# Reading the interface of a minibinder against a Microbacterium DUF732 protein

The surface this binder covers on the DUF732 domain-containing protein from Microbacterium is mostly helical, with a small nonpolar patch among charged and polar side chains. The 77-residue minibinder meets it with its first and third helices. All structures and outcomes here are computed predictions, and none comes from an experiment.

Target sequence: MVDLPNEAQPVTPETDAELAIGPEEAYLDALRENWQGDGVPESTWIELGNNACSEFEGGKPADEIHVMTEDSDASRSNNVLVVTEAHKNLCPQFG

Starting binder: SPNPYRASPYPIRFYERLADKIENPELRRRIKELIEELKKAKSRREGNRIRKEIHKLLAEAFREARERAKAAKKKAQ

Backbone model:
């Protein structure tokens, strides 16, 4: 049984595949499912996530982190996606 | 005892923290309603649909906050 969302946390991942795929793939899976607009290379998604984590490491709060700079609704939504998923999957120890 | 991997789903707690910082009461209310809907989502597809809407509204709220801060800075000159 998959308890999504709001699983009262366990360390238990939602599926065995999520446990086995590691943090970068979990991050990429979330972006694949939620990205708005034209896709970009997955190496670009990794770079954006790493940039977000650097901002978190520097103490910047999530609402001030801007890794997407284009002035469009899709870009602004994708910025929130990247920031949220990078923190969750790549650098949960910050912020 | 608490299991650290029982930790909240980061997206929920992150969304709640971000929503609490929103000054626009209509956006704050709508985002909080969507967060509650997300907690009740019964499938990954439904959750992702709700998350996309949350992200749109959060982006709008952050844009409004930046505009407000910019206007306040100009008044202080």
């Amino acid at each position: 049984m998959v308890d999504l969302p709001n699983e009262a946390q366990p360390v238990t991942p939602e599926t065995d595949a999520e446990l086995a795929i590691g943090p970068e793939e979990a991050y990429l899976d979330a972006l694949r499912e939620n990205w708005q607009g034209d896709g970009v290379p997955e190496s670009t998604w990794i770079e954006l996530g790493n940039n977000a984590c650097s901002e978190f490491e520097g103490g910047k709060p999530a609402d001030e982190i801007h890794v997407m700079t284009e002035d469009s609704d899709a870009s602004r939504s994708n910025n929130v996606l990247v920031v949220t998923e990078a923190h969750k999957n790549l650098c949960p120890q910050f912020g | 005892s608490p299991n650290p991997y029982r930790a909240s789903p980061y997206p929920i707690r992150f969304y709640e923290r971000l929503a609490d910082k929103i000054e626009n009461p209509e956006l704050r209310r709508r985002i909080k309603e969507l967060i509650e809907e997300l907690k009740k989502a019964k499938s990954r597809r439904e959750g992702n649909r709700i998350r996309k809407e949350i992200h749109k509204l959060l982006a709008e709220a952050f844009r409004e906050a930046r505009e407000r801060a910019k206007a306040a800075k100009k008044k202080a000159q």

Each mutant is built from the reference, meaning the best design so far, and compared with it. The starting binder is the first reference, and swaps are always in the binder.

## Helix 1 and the middle of helix 3

Swapping Arg17 to Gly lowers predicted affinity sharply. In helix 1, Arg17 only grazes the target's Gly95, yet the mutant has no reliably modelled binding position. So light a contact hardly explains that. Glycine's flexibility may instead destabilize the helix.

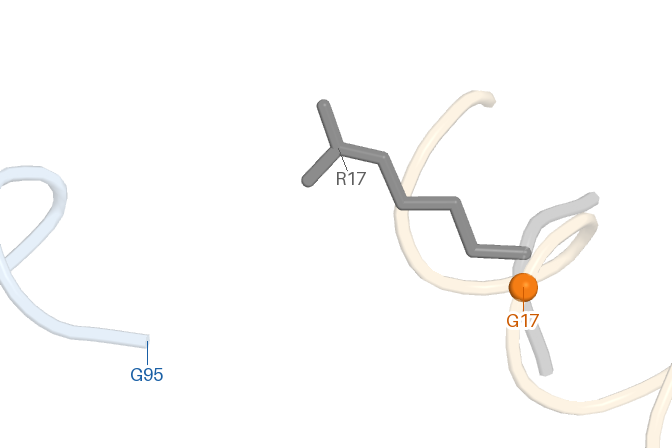
Arg17 to Gly near target Gly95, with the old side chain in gray, the new residue in orange and the target in blue. In every panel, a dashed line is a polar contact in that particular model; a bond that most other predictions lack is treated as absent in the text.

The mutant combining Lys21 to Glu with His55 to Asn comes out far behind in the prediction. In the reference, Lys21 in helix 1 forms a salt bridge with target Asp63, and His55 in helix 3 rests on target Val80 and Leu81. Glutamate would face a like charge, while asparagine would cover less nonpolar surface. The mutant's placement is uncertain, and either swap could be responsible.

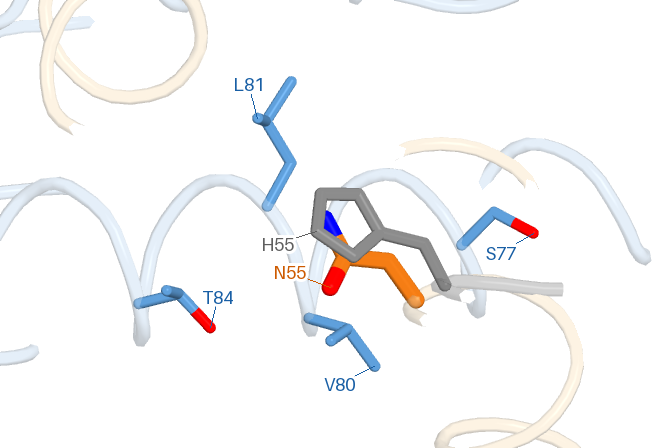
His55 to Asn, overlaid on the reference pose, with target Ser77, Val80, Leu81 and Thr84.

Leu18 to Tyr together with Arg51 to Lys is disfavored by the calculation. Leu18 in helix 1 lightly brushes target Ala62 and Asp63, and Arg51 in helix 3 pairs with target Glu85. Tyrosine might crowd its site, or lysine might reach the carboxylate less well, but there is no dependable model of this complex to check either idea.

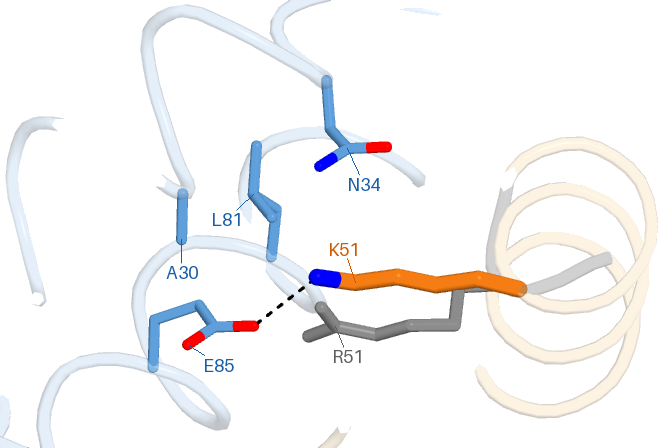
Arg51 to Lys, with target Ala30, Asn34, Leu81 and Glu85.

## Along helix 3

With Arg44 to Lys and Arg63 to Lys, predicted affinity increases greatly, and this mutant becomes the reference. Near the start of helix 3, Lys44 keeps the packing and salt bridge that arginine makes with target Glu33. Farther along, Lys63 still lies against target Arg76, but the close approach of positive charges seen with Arg63 is gone. Less repulsion is a plausible explanation, although the binder also shifts on the target and neither swap is tested alone.

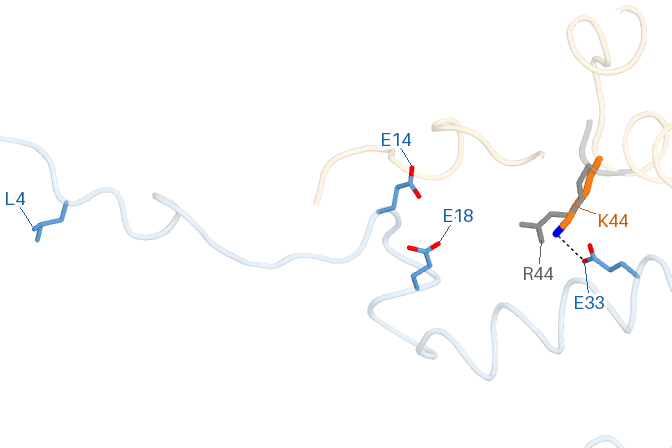
Arg44 to Lys, with target Leu4, Glu14, Glu18 and Glu33.

Changing Lys44 to Tyr is expected to reduce affinity substantially. Tyrosine cannot replace the salt bridge to target Glu33, and the calculation finds no convincing way to dock this mutant. Since arginine and lysine both make that bridge, positive charge is probably what suits this site.

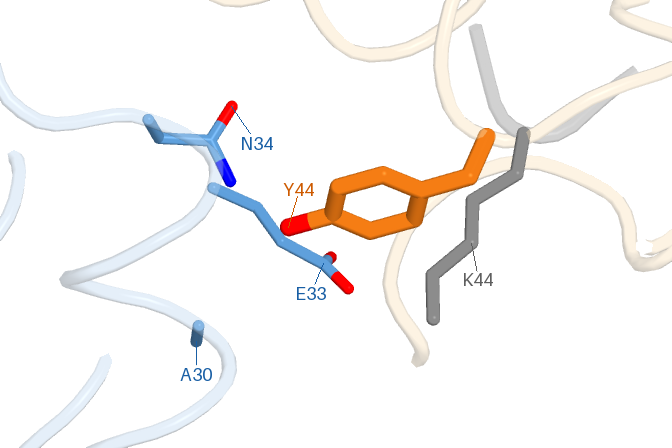
Lys44 to Tyr, overlaid on the reference pose, with target Ala30, Glu33 and Asn34.

Predicted affinity is much lower for Lys52 to Leu. The lysine lies along target Asn34, whereas the leucine mutant cannot be placed with confidence. A branched, greasy side chain may be a poor partner for that amide and the acidic target Glu33 beside it.

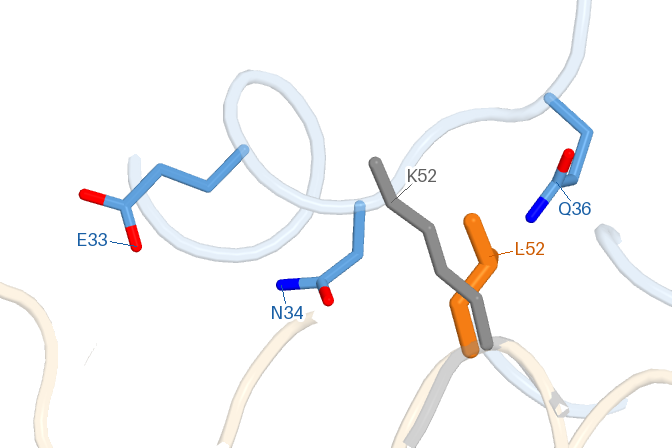
Lys52 to Leu, overlaid on the reference pose, with target Glu33, Asn34 and Gln36.

The calculation strongly disfavors Phe62 to Asp. The ring sits against target Asp63 and Val80, and without it the bound arrangement is unresolved. Aspartate would remove nonpolar cover from the valine and bring a negative charge toward another carboxylate, both likely penalties.

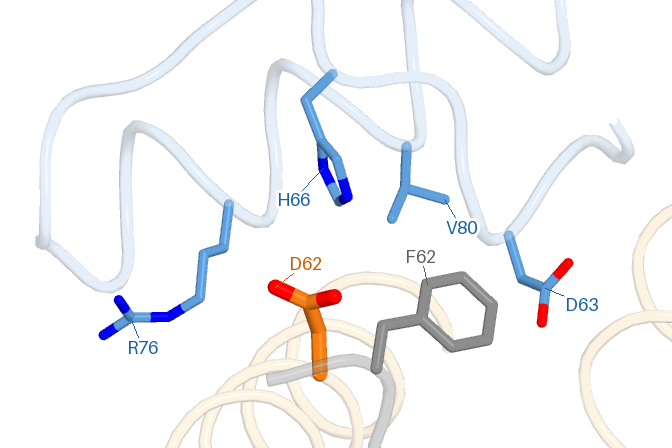
Phe62 to Asp, with target Asp63, His66, Arg76 and Val80.

## Polar neighbors of helices 1 and 3

Pro11 to His comes out ahead in the prediction and joins the two lysine swaps in the reference. This position, early in helix 1, meets target Thr84 before the swap. Histidine instead hydrogen bonds to target Glu85 and leans on Lys88, putting a polar ring where proline has no donor to offer.

Nearby, binder Ser8 and the backbone of Tyr10 gain hydrogen bonds to target Glu14, and Tyr10 also bonds to target His87. Binder Asn48 loses its bond to target Glu33. The benefit may therefore come from the wider adjustment as well as from histidine's own contacts.

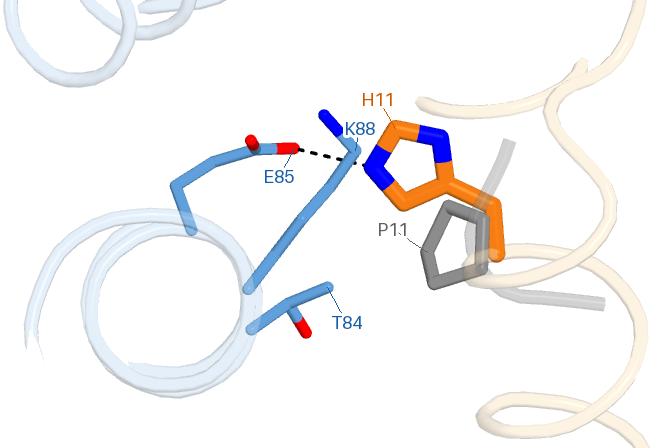
Pro11 to His, with target Thr84, Glu85 and Lys88.

Predicted affinity decreases with Lys52 to Asn. Lysine's packing against target Asn34 gives way to glancing contact with Asn34, Gln36 and Ser77, and the distant bonds from binder Ser8 and Tyr10 to target Glu14 disappear. Taken with the leucine result, this suggests that polarity alone is insufficient and that lysine's reach, charge or both matter.

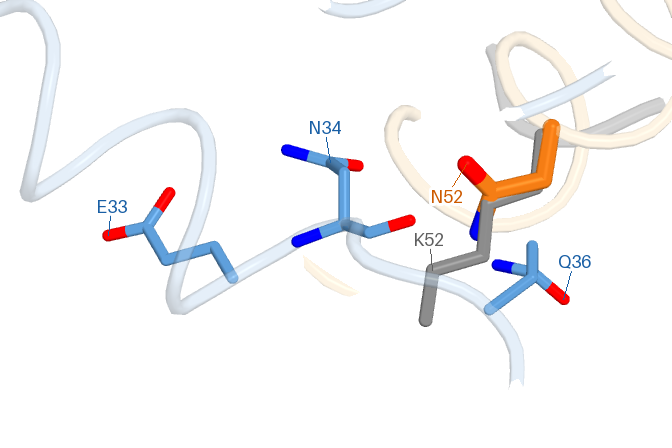
Lys52 to Asn, with target Glu33, Asn34 and Gln36.

Pairing Leu18 to Val with Lys21 to Asn is expected to reduce affinity by a wide margin. Both original residues touch target Asp63 in this reference, with Lys21 supplying a salt bridge, and the mutant yields no trustworthy complex. Asparagine removes the charge, while valine is shorter than leucine and less comfortable in a helix. Their effects cannot be separated here.

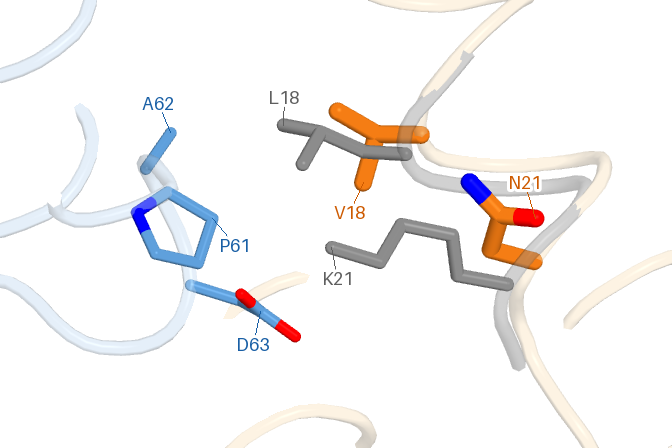
Leu18 to Val and Lys21 to Asn, with target Pro61, Ala62 and Asp63.

## Helix 3 near target Arg76, and the N-terminal loop

Ala59 to Gly leaves predicted affinity about the same, so the reference keeps alanine. Its methyl group rests on target Arg76, whereas glycine only skims Arg76 and Val80. Binder Lys63 gains a salt bridge to target Asp71, which may offset the lost packing.

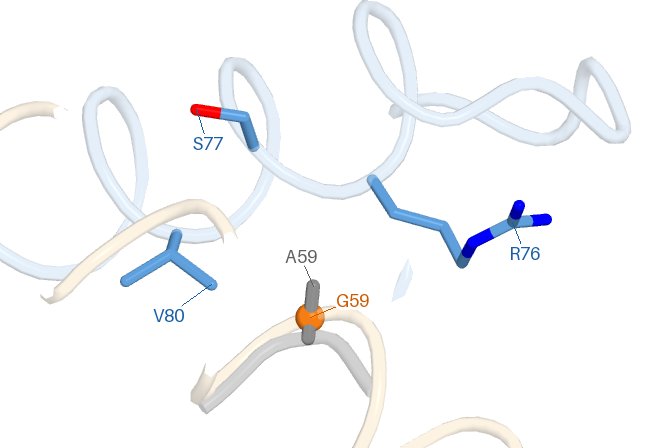
Ala59 to Gly, with target Arg76, Ser77 and Val80.

Asn3 to Leu is favored by the calculation and is carried forward. In the binder's N-terminal loop, asparagine has no consistent contact with the target, and leucine only just reaches target Asp16. That marginal contact does not explain the gain.

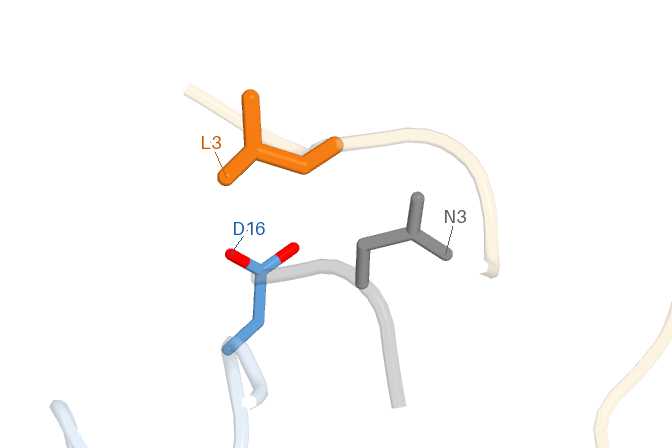
Asn3 to Leu near target Asp16, with the previous binder overlaid on the new pose.

## The aromatic face of helix 1

For His11 to Leu, predicted affinity is lower. Leucine preserves the packing against target Lys88 but cannot hydrogen bond to target Glu85. Binder Tyr10 also loses a bond that it makes to the backbone of target Lys88 in the current reference. Both leucine and proline trail histidine, which points to the value of a hydrogen-bonding side chain here.

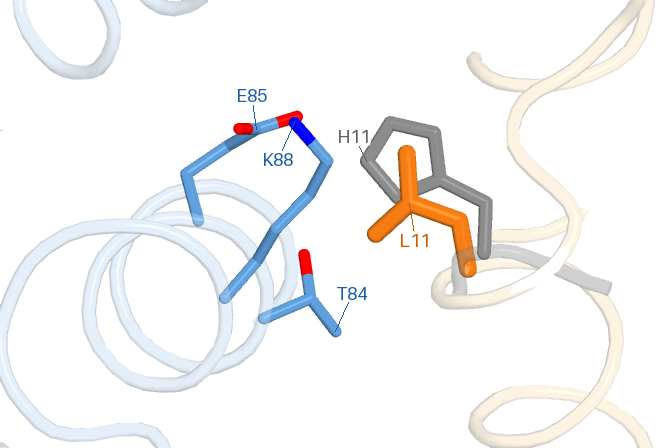
His11 to Leu, with target Thr84, Glu85 and Lys88.

The mutant carrying Tyr10 to Arg and Lys21 to Asn falls far behind in the prediction. Tyr10 nestles against target His87 and Lys88, hydrogen bonding to the former and to the backbone of the latter. Arginine would put positive charge beside that lysine, while Asn21 gives up the salt bridge to target Asp63. Either could contribute, and where this mutant would sit is unclear.

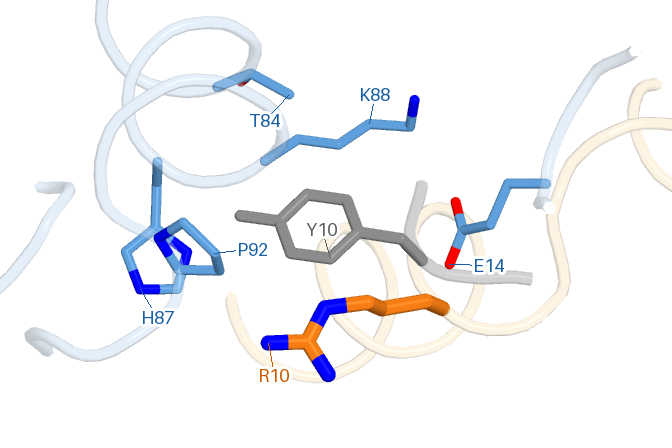
Tyr10 to Arg, overlaid on the reference pose, with target Glu14, Thr84, His87, Lys88 and Pro92.

Phe14 to Ala plus Leu18 to Ile brings a large decrease in predicted affinity. Phe14 fits against target Ala62, Thr84 and His87, while alanine retains only a faint touch on Thr84. Ile18 sits more firmly on target Asp63 than leucine does.

Elsewhere, binder Ser8 gains packing and a backbone bond with target Glu14, binder Tyr10 moves its bond from the backbone of target Lys88 to that of Pro92, and binder Asn48 loses its bond to target Asn34. The missing ring seems the likeliest cause, though the double swap cannot establish it.

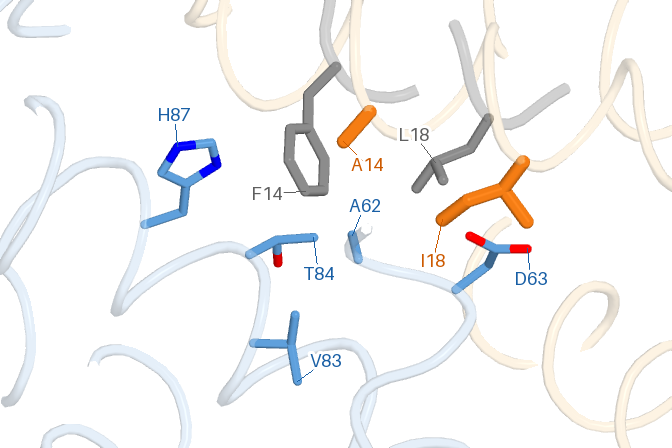
Phe14 to Ala and Leu18 to Ile, with target Ala62, Asp63, Val83, Thr84 and His87.

## The loop beside target Asp16

Leu3 to Val comes out roughly level in the prediction, and leucine stays. The shorter valine has no persistent target contact, so leucine's light touch on target Asp16 appears dispensable.

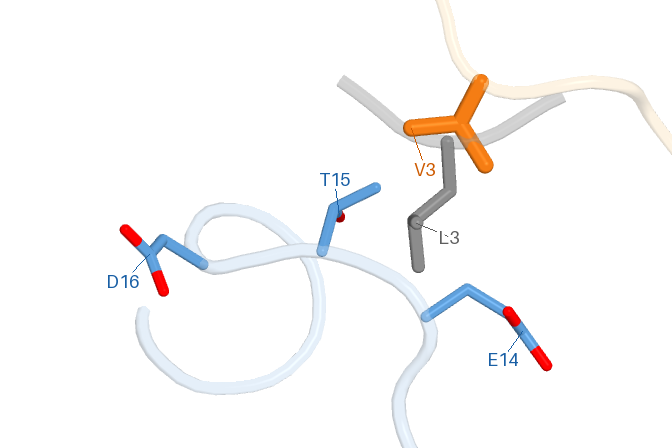
Leu3 to Val, with target Glu14, Thr15 and Asp16.

With Leu3 to Tyr, predicted affinity is essentially unchanged, and the reference stands. Tyrosine, like leucine, merely brushes target Asp16. Leucine, valine and tyrosine are all more hydrophobic than asparagine, which may be relevant, but their similar results argue against a specific fit.

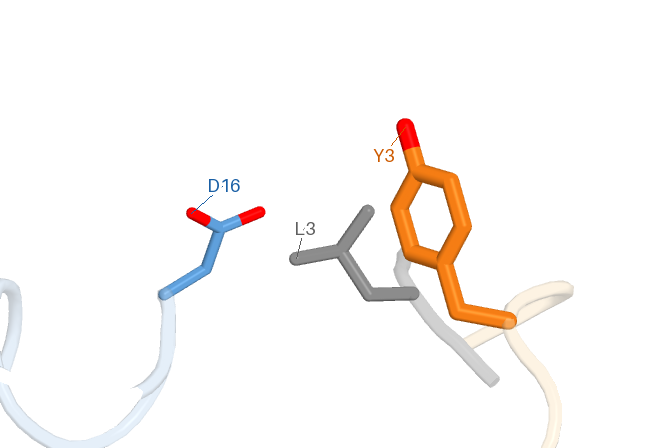
Leu3 to Tyr, with target Asp16.

## The interface as a whole

The best design overall carries Asn3 to Leu, Pro11 to His, Arg44 to Lys and Arg63 to Lys. Its predicted affinity is much higher than the starting binder's, and its interface is modelled with confidence.

Final binder: SPLPYRASPYHIRFYERLADKIENPELRRRIKELIEELKKAKSKREGNRIRKEIHKLLAEAFKEARERAKAAKKKAQ

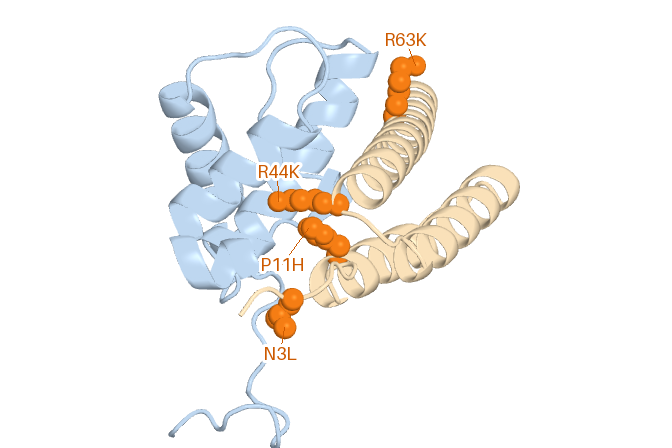
The final complex, with the target in pale blue, the binder in pale orange and the side chains that differ from the start as orange spheres.

The predictions favor a binder that covers the target's nonpolar surface with large side chains. Binder Phe14 lies against target Ala62, Thr84 and His87, while binder His55, Leu58 and Phe62 gather around target Val80. Of these, only Phe62 is tested by itself, and Leu58 is never varied.

Around that center, they favor positive side chains facing the target's acids: binder Lys44 at Glu33, Lys21 at Asp63 and Arg51 at Glu85, although the evidence for the last two comes from double swaps. They also prefer a hydrogen-bonding histidine at binder position 11 and a long, charged lysine at 52, beside target Asn34. Binder Tyr10 and Asn48 add hydrogen bonds, near target His87 and Asn34 respectively. Lysines at 44 and 63 are preferred to arginines as a pair, while position 3 accepts leucine, valine or tyrosine and position 59 accepts alanine or glycine.

On these predictions, the things to avoid are acidic side chains facing target Asp63, loss of the salt bridges, small replacements for the aromatic rings, and glycine at binder position 17, even though that part of helix 1 hardly meets the target.